Side-chain changes in a minibinder against a bacterial DUF2780 domain-containing protein

The binder covers a mostly helical surface of a bacterial DUF2780 domain-containing protein, where a leucine-rich stretch runs into more polar and charged ground. It has 67 residues and meets this surface mainly through its first and third helices.

Target sequence: MNHTLLNTLLLSTLLSSAPSMAFLKLGEQSNQGLATLVGSGLLETKQHTTLINQVKNQLPISDQQAGGGVAALLALANNQLPQQNQTELNTVIPNLGQLTQLGLSTTNVSPSAMTHLKDVTNVFNQLGLDANMIAQFTPIIIQYLTSQGAGSSLVGALQSMWQ

Starting binder sequence: MSEEEKARGIKDIILRNIFFALIRLEKGEPFDAERFRRDLLTDFQRLGAEGAEEKAQAVLELFKAMN

Every complex here is a computed model, and every binding outcome is predicted from those models rather than measured. Each mutant is made from the running best, initially the starting binder, and compared with it.

1. What does E29V do in a loop of the binder? Prediction: affinity is lower. Glutamate forms a salt bridge with target K56, whereas valine finds no lasting partner. Losing that charge pair probably contributes, although a few helix 1 contacts also disappear.

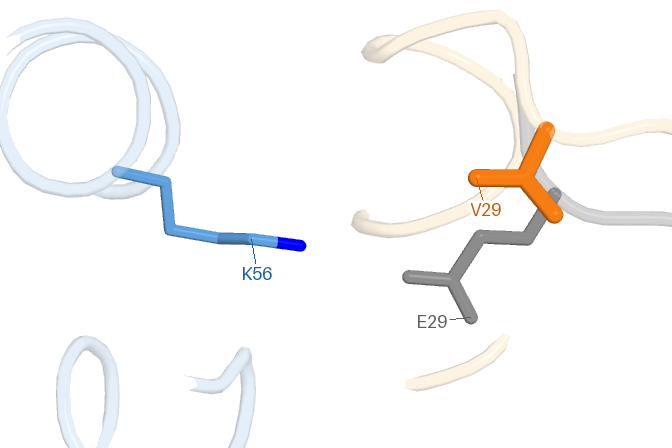
E29V beside target K56, with the old side chain gray, the new one orange and the target's residues blue. Dashes in these pictures mark polar contacts in a single prediction; only those that persist from model to model count as bonds in the text.

2. How does the charge reversal K27D in helix 1 fare? Prediction: affinity is about the same, and the change is not kept. Lysine lies against target K56; aspartate forms a salt bridge with it, touches target N53 and hydrogen-bonds to target N57. Packing lost elsewhere along the helix may offset these gains.

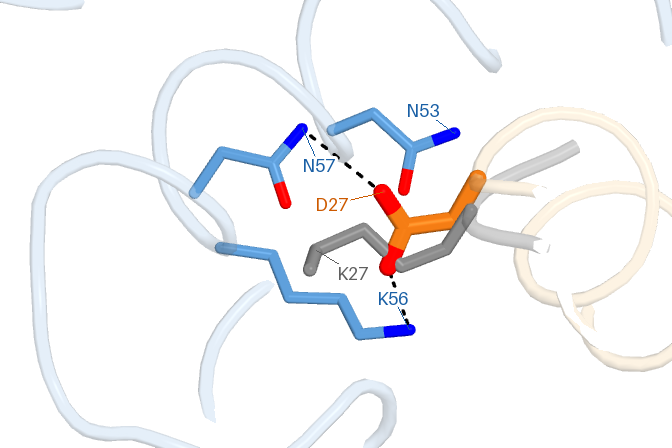
K27D with target N53, K56 and N57.

3. What follows from F20N in helix 1? Prediction: affinity is far lower. The phenyl ring rests on target D63, Q64 and T106, and with asparagine the binder cannot be placed reliably. A small polar amide probably cannot replace the ring's broad packing surface.

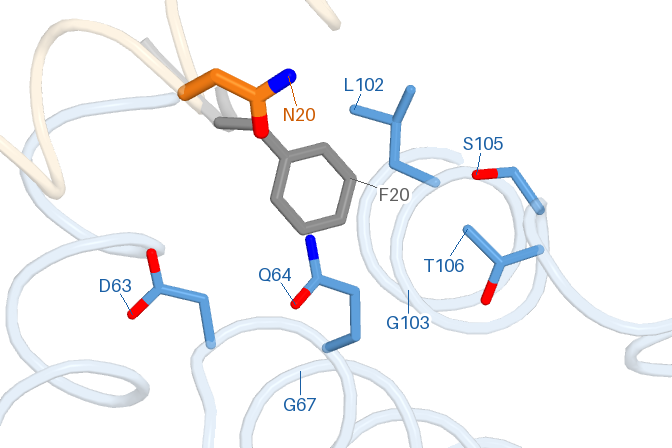
F20N with target residues including D63, Q64 and T106.

4. Does R24E in helix 1 alter binding? Prediction: affinity falls sharply. Arginine packs against target D63 and forms a salt bridge with it. Glutamate puts a negative charge beside that same carboxylate, presumably turning attraction into repulsion.

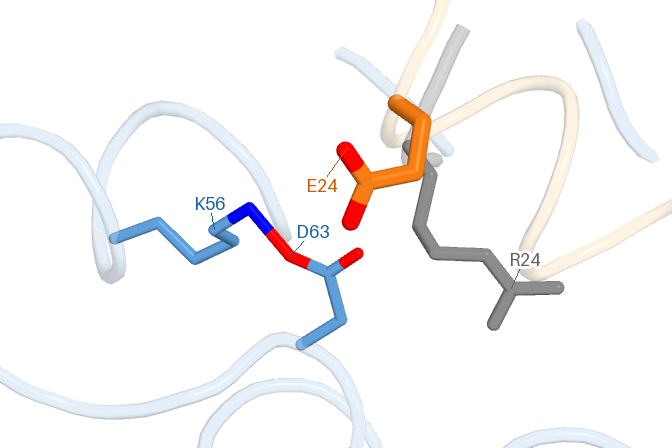
R24E with target K56 and D63.

5. What happens with V59Y in helix 3? Prediction: the mutant has much lower affinity. Both side chains touch target L34, but with tyrosine the binder shifts, and its K11 and I14 leave target L37. The ring may be too bulky for the original fit, and new contacts elsewhere do not appear to compensate.

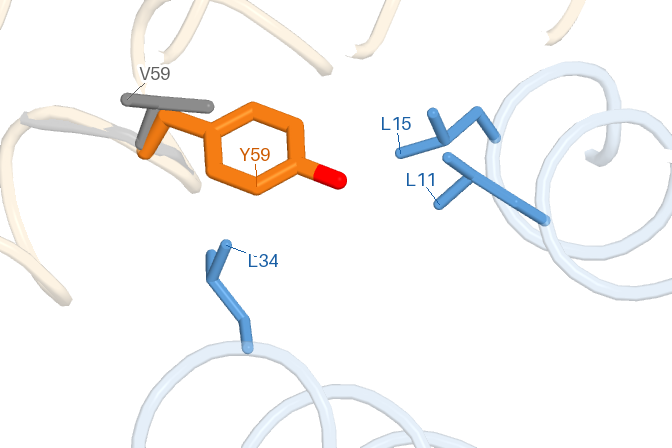
V59Y with target L11, L15 and L34, the old binder overlaid on the new pose.

6. How does I23S in helix 1 compare? Prediction: affinity is far lower. Isoleucine sits among target T49, I52, K56 and D63, with a backbone hydrogen bond to target N53. Serine yields no dependable binding arrangement, suggesting that this site needs the branched hydrocarbon.

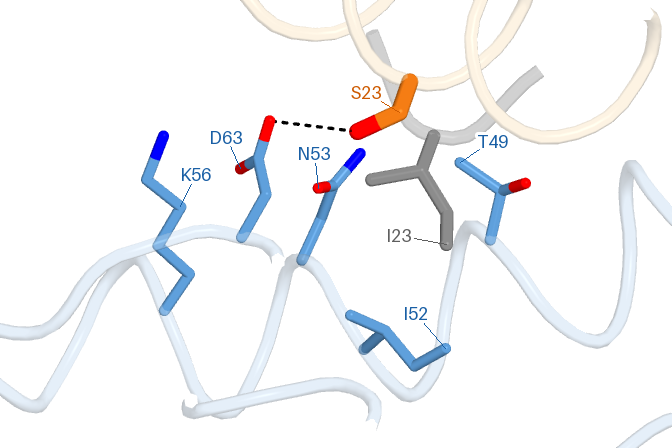
I23S with target T49, I52, N53, K56 and D63.

7. What is the effect of L22Y in helix 1? Prediction: affinity drops. Tyrosine retains leucine's contacts with target L42 and K46 and adds target T45, but binder F19 loses target H48 and binder I23 loses target T49. The larger ring may disturb its neighbours' packing.

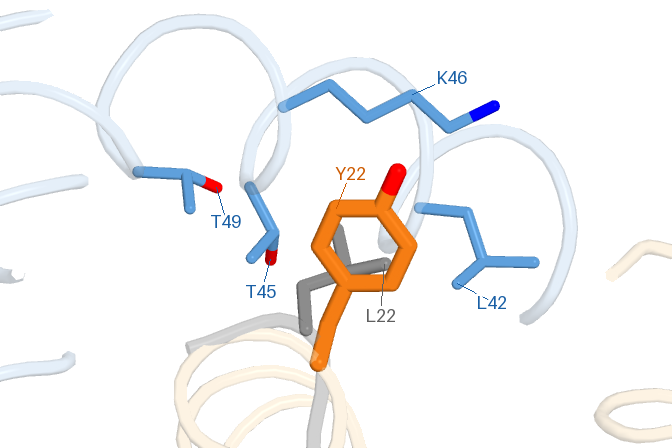
L22Y with target L42, T45, K46 and T49.

8. What comes of K27G in helix 1? Prediction: affinity is higher, and this mutant becomes the running best. Lysine lies against target K56, while glycine only grazes target N53 and N57. Separating two positive charges may help, but aspartate also removes that pairing without a gain. Having no side chain may suit this spot near the helix end, though the contacts do not settle the reason.

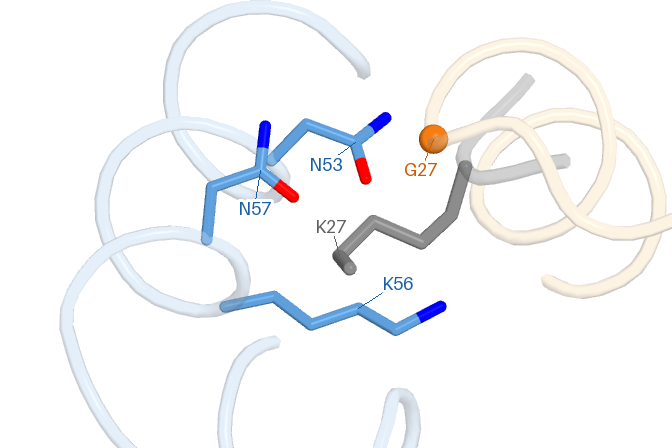
K27G with target N53, K56 and N57.

9. With G27 in place, what does K55A do in helix 3? Prediction: affinity is lower. Lysine only brushes target L26, and alanine has no steady contact. The binder shifts, separating its A58 from target F23 and its L62 from target A35, so the cost may be indirect.

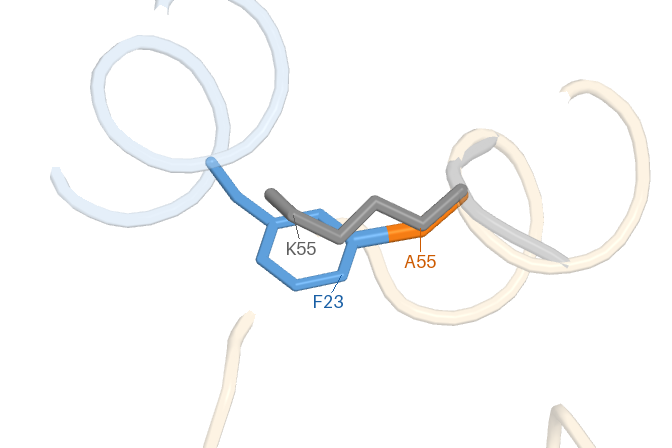
K55A with target F23, the old binder overlaid on the new pose.

10. How does F20L fare in helix 1? Prediction: affinity is much lower. Leucine still touches target D63 and Q64 but lacks the ring's contact with target T106, and binder E26 loses its hydrogen bond to target T49. Together with F20N, this suggests that the ring's size and shape matter beyond simple hydrophobicity.

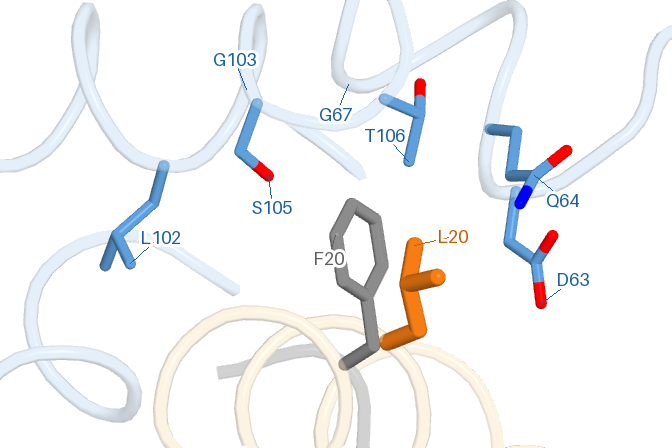
F20L with target residues including D63, Q64 and T106.

11. What does I23R bring to helix 1? Prediction: a large loss of affinity. Of isoleucine's packing against target T49, I52 and D63, arginine retains only I52. It hydrogen-bonds to target N53 and forms a salt bridge with target D63, but also approaches the positive target K56. Repulsion and poorer packing probably outweigh the new charge pair.

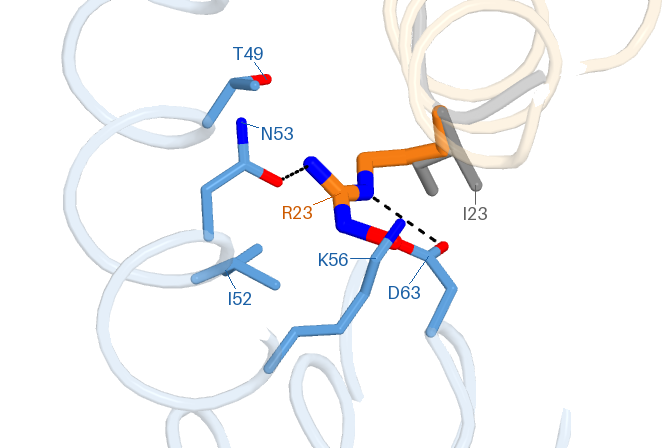
I23R with target T49, I52, N53, K56 and D63, the old binder overlaid on the new pose.

12. Where does L22N in helix 1 leave the binder? Prediction: affinity is essentially unchanged, so leucine stays. Asparagine gives up target L42, keeps target K46 and hydrogen-bonds to target T45. Given the tyrosine result, this position seems to tolerate polarity better than bulk.

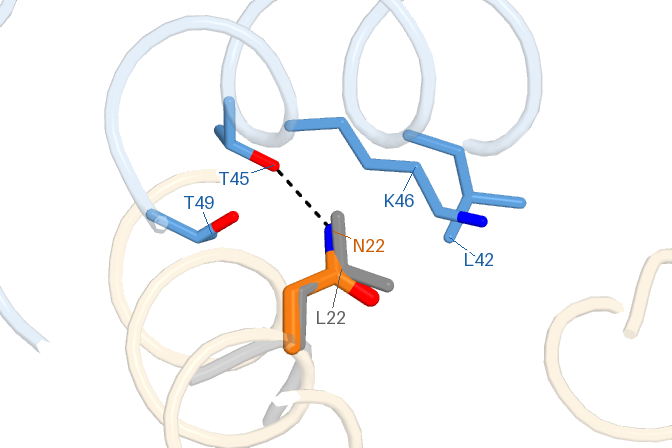
L22N with target L42, T45, K46 and T49.

13. Does I14M in helix 1 make a difference? Prediction: affinity holds level, and the change is set aside. Methionine keeps isoleucine's contacts with target L37 and V38 and also reaches target L34, while binder F19 loses target L99. Either nonpolar side chain seems to suit this greasy patch.

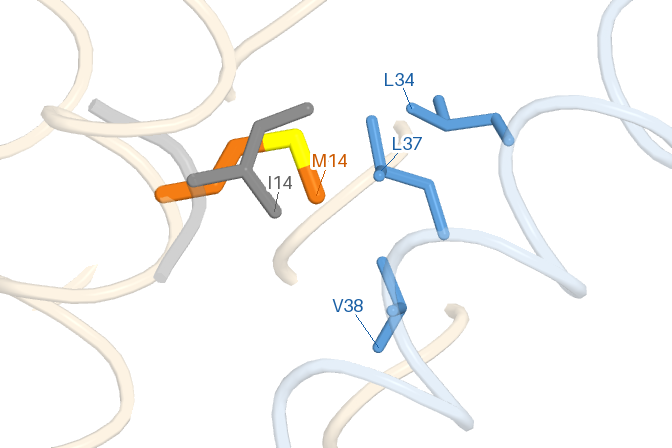
I14M with target L34, L37 and V38.

14. What about I23Y in helix 1? Prediction: affinity falls steeply. Isoleucine fits against target T49, I52 and D63, whereas tyrosine leaves the binder's placement uncertain. With serine and arginine also costly, the site appears to need a medium-sized nonpolar side chain.

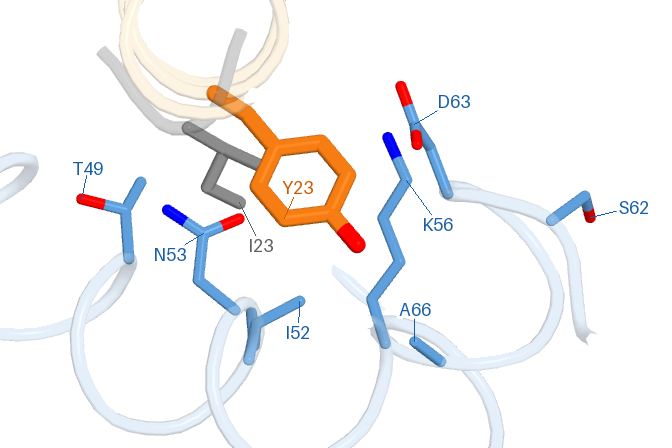
I23Y with target residues including T49, I52, N53 and D63.

15. How does I18Y in helix 1 compare? Prediction: affinity is similar, and isoleucine is retained. Isoleucine covers target V38, G41 and L42, while tyrosine touches only L42, which binder L22 and F63 no longer reach. New contacts from binder I14 to target L34 and from binder F20 to target G103 may balance this.

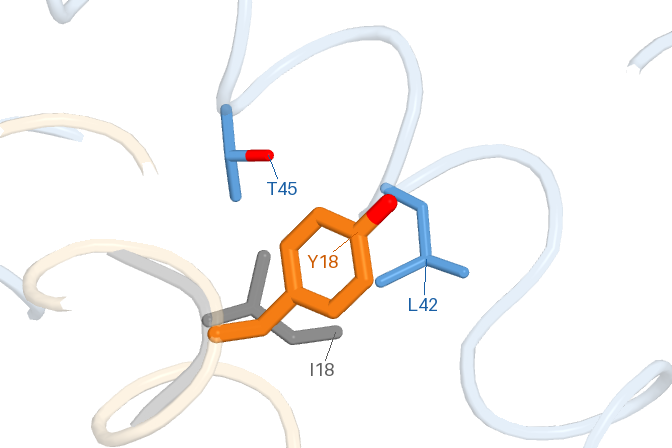
I18Y with target L42 and T45, the old binder overlaid on the new pose.

16. What results from M66Q at the end of helix 3? Prediction: no appreciable change in affinity, so methionine stays. Methionine lies across target A35, V38 and L42, and the more polar glutamine keeps only L42. Packing this close to the binder's terminus may contribute little.

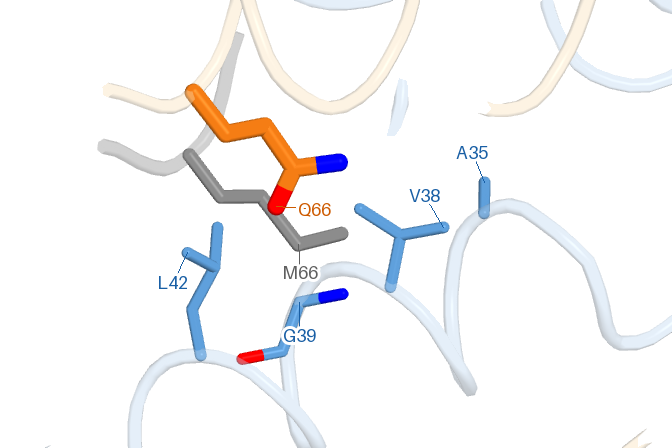
M66Q with target A35, V38, G39 and L42.

17. What does L15Y do in helix 1? Prediction: affinity is far higher, making this mutant the running best. Leucine touches only target G41. Tyrosine spreads over target S40, G41, E44 and T45 and hydrogen-bonds to S40 and E44. The target's glycine probably leaves room for a ring, while its polar neighbours offer partners for the hydroxyl.

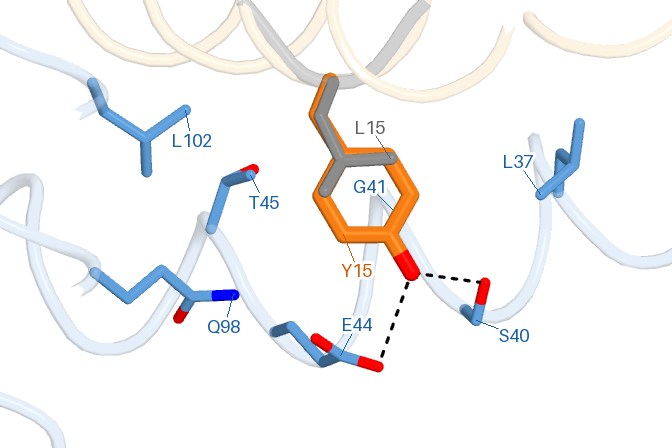
L15Y with target residues including S40, G41, E44 and T45.

18. With Y15 in place, how does E26D fare in helix 1? Prediction: affinity stays about the same, and glutamate remains. Both acids form a salt bridge with target K46 and a hydrogen bond to target T49, so the carboxylate seems able to do its job at either length.

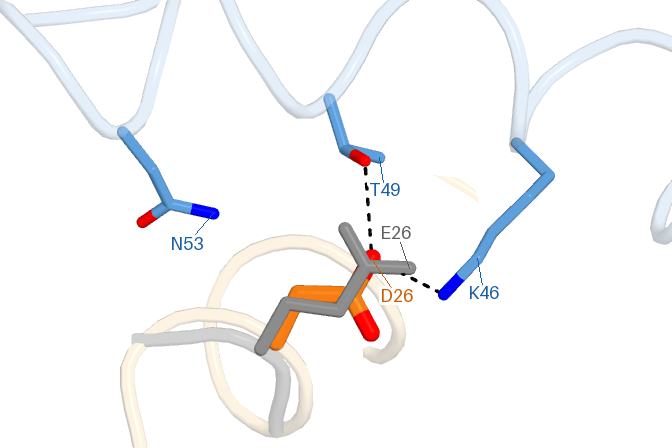
E26D with target K46, T49 and N53.

The best design overall carries L15Y/K27G. Its predicted affinity is far higher than the starting binder's, and its interface is modelled with confidence.

Final binder sequence: MSEEEKARGIKDIIYRNIFFALIRLEGGEPFDAERFRRDLLTDFQRLGAEGAEEKAQAVLELFKAMN

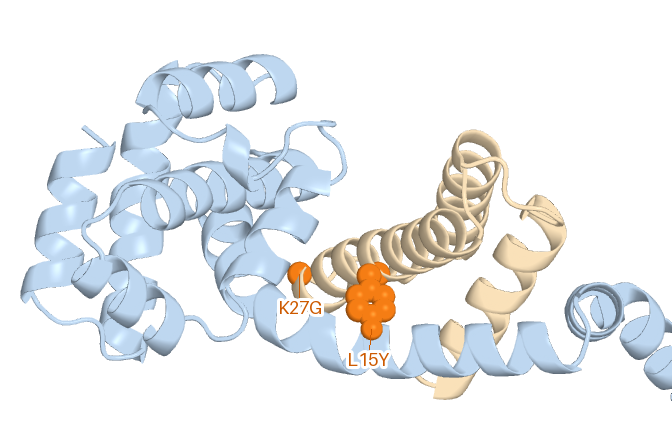
The whole final complex, with the target pale blue, the binder pale orange and the L15Y/K27G changes as orange spheres.

The predictions favor a binder whose first helix carries much of the interface: tyrosine at 15 over target S40, G41 and E44, phenylalanine at 20 against target D63 and Q64, and isoleucine at 23 on target T49 and I52. They also favor glycine at binder position 27 and two charge pairs, binder R24 with target D63 and binder E29 with target K56. In helix 3, they prefer the compact V59 against target L34 and lysine over alanine at 55.

Binder positions 14, 18, 22, 26 and 66 each accept an alternative with little predicted effect. The changes to avoid, by these predictions, are replacing the ring at 20 with a smaller side chain, putting a small polar, charged or aromatic residue at 23, reversing the charge at 24, removing it at 29, and adding tyrosine's bulk at 22 or 59.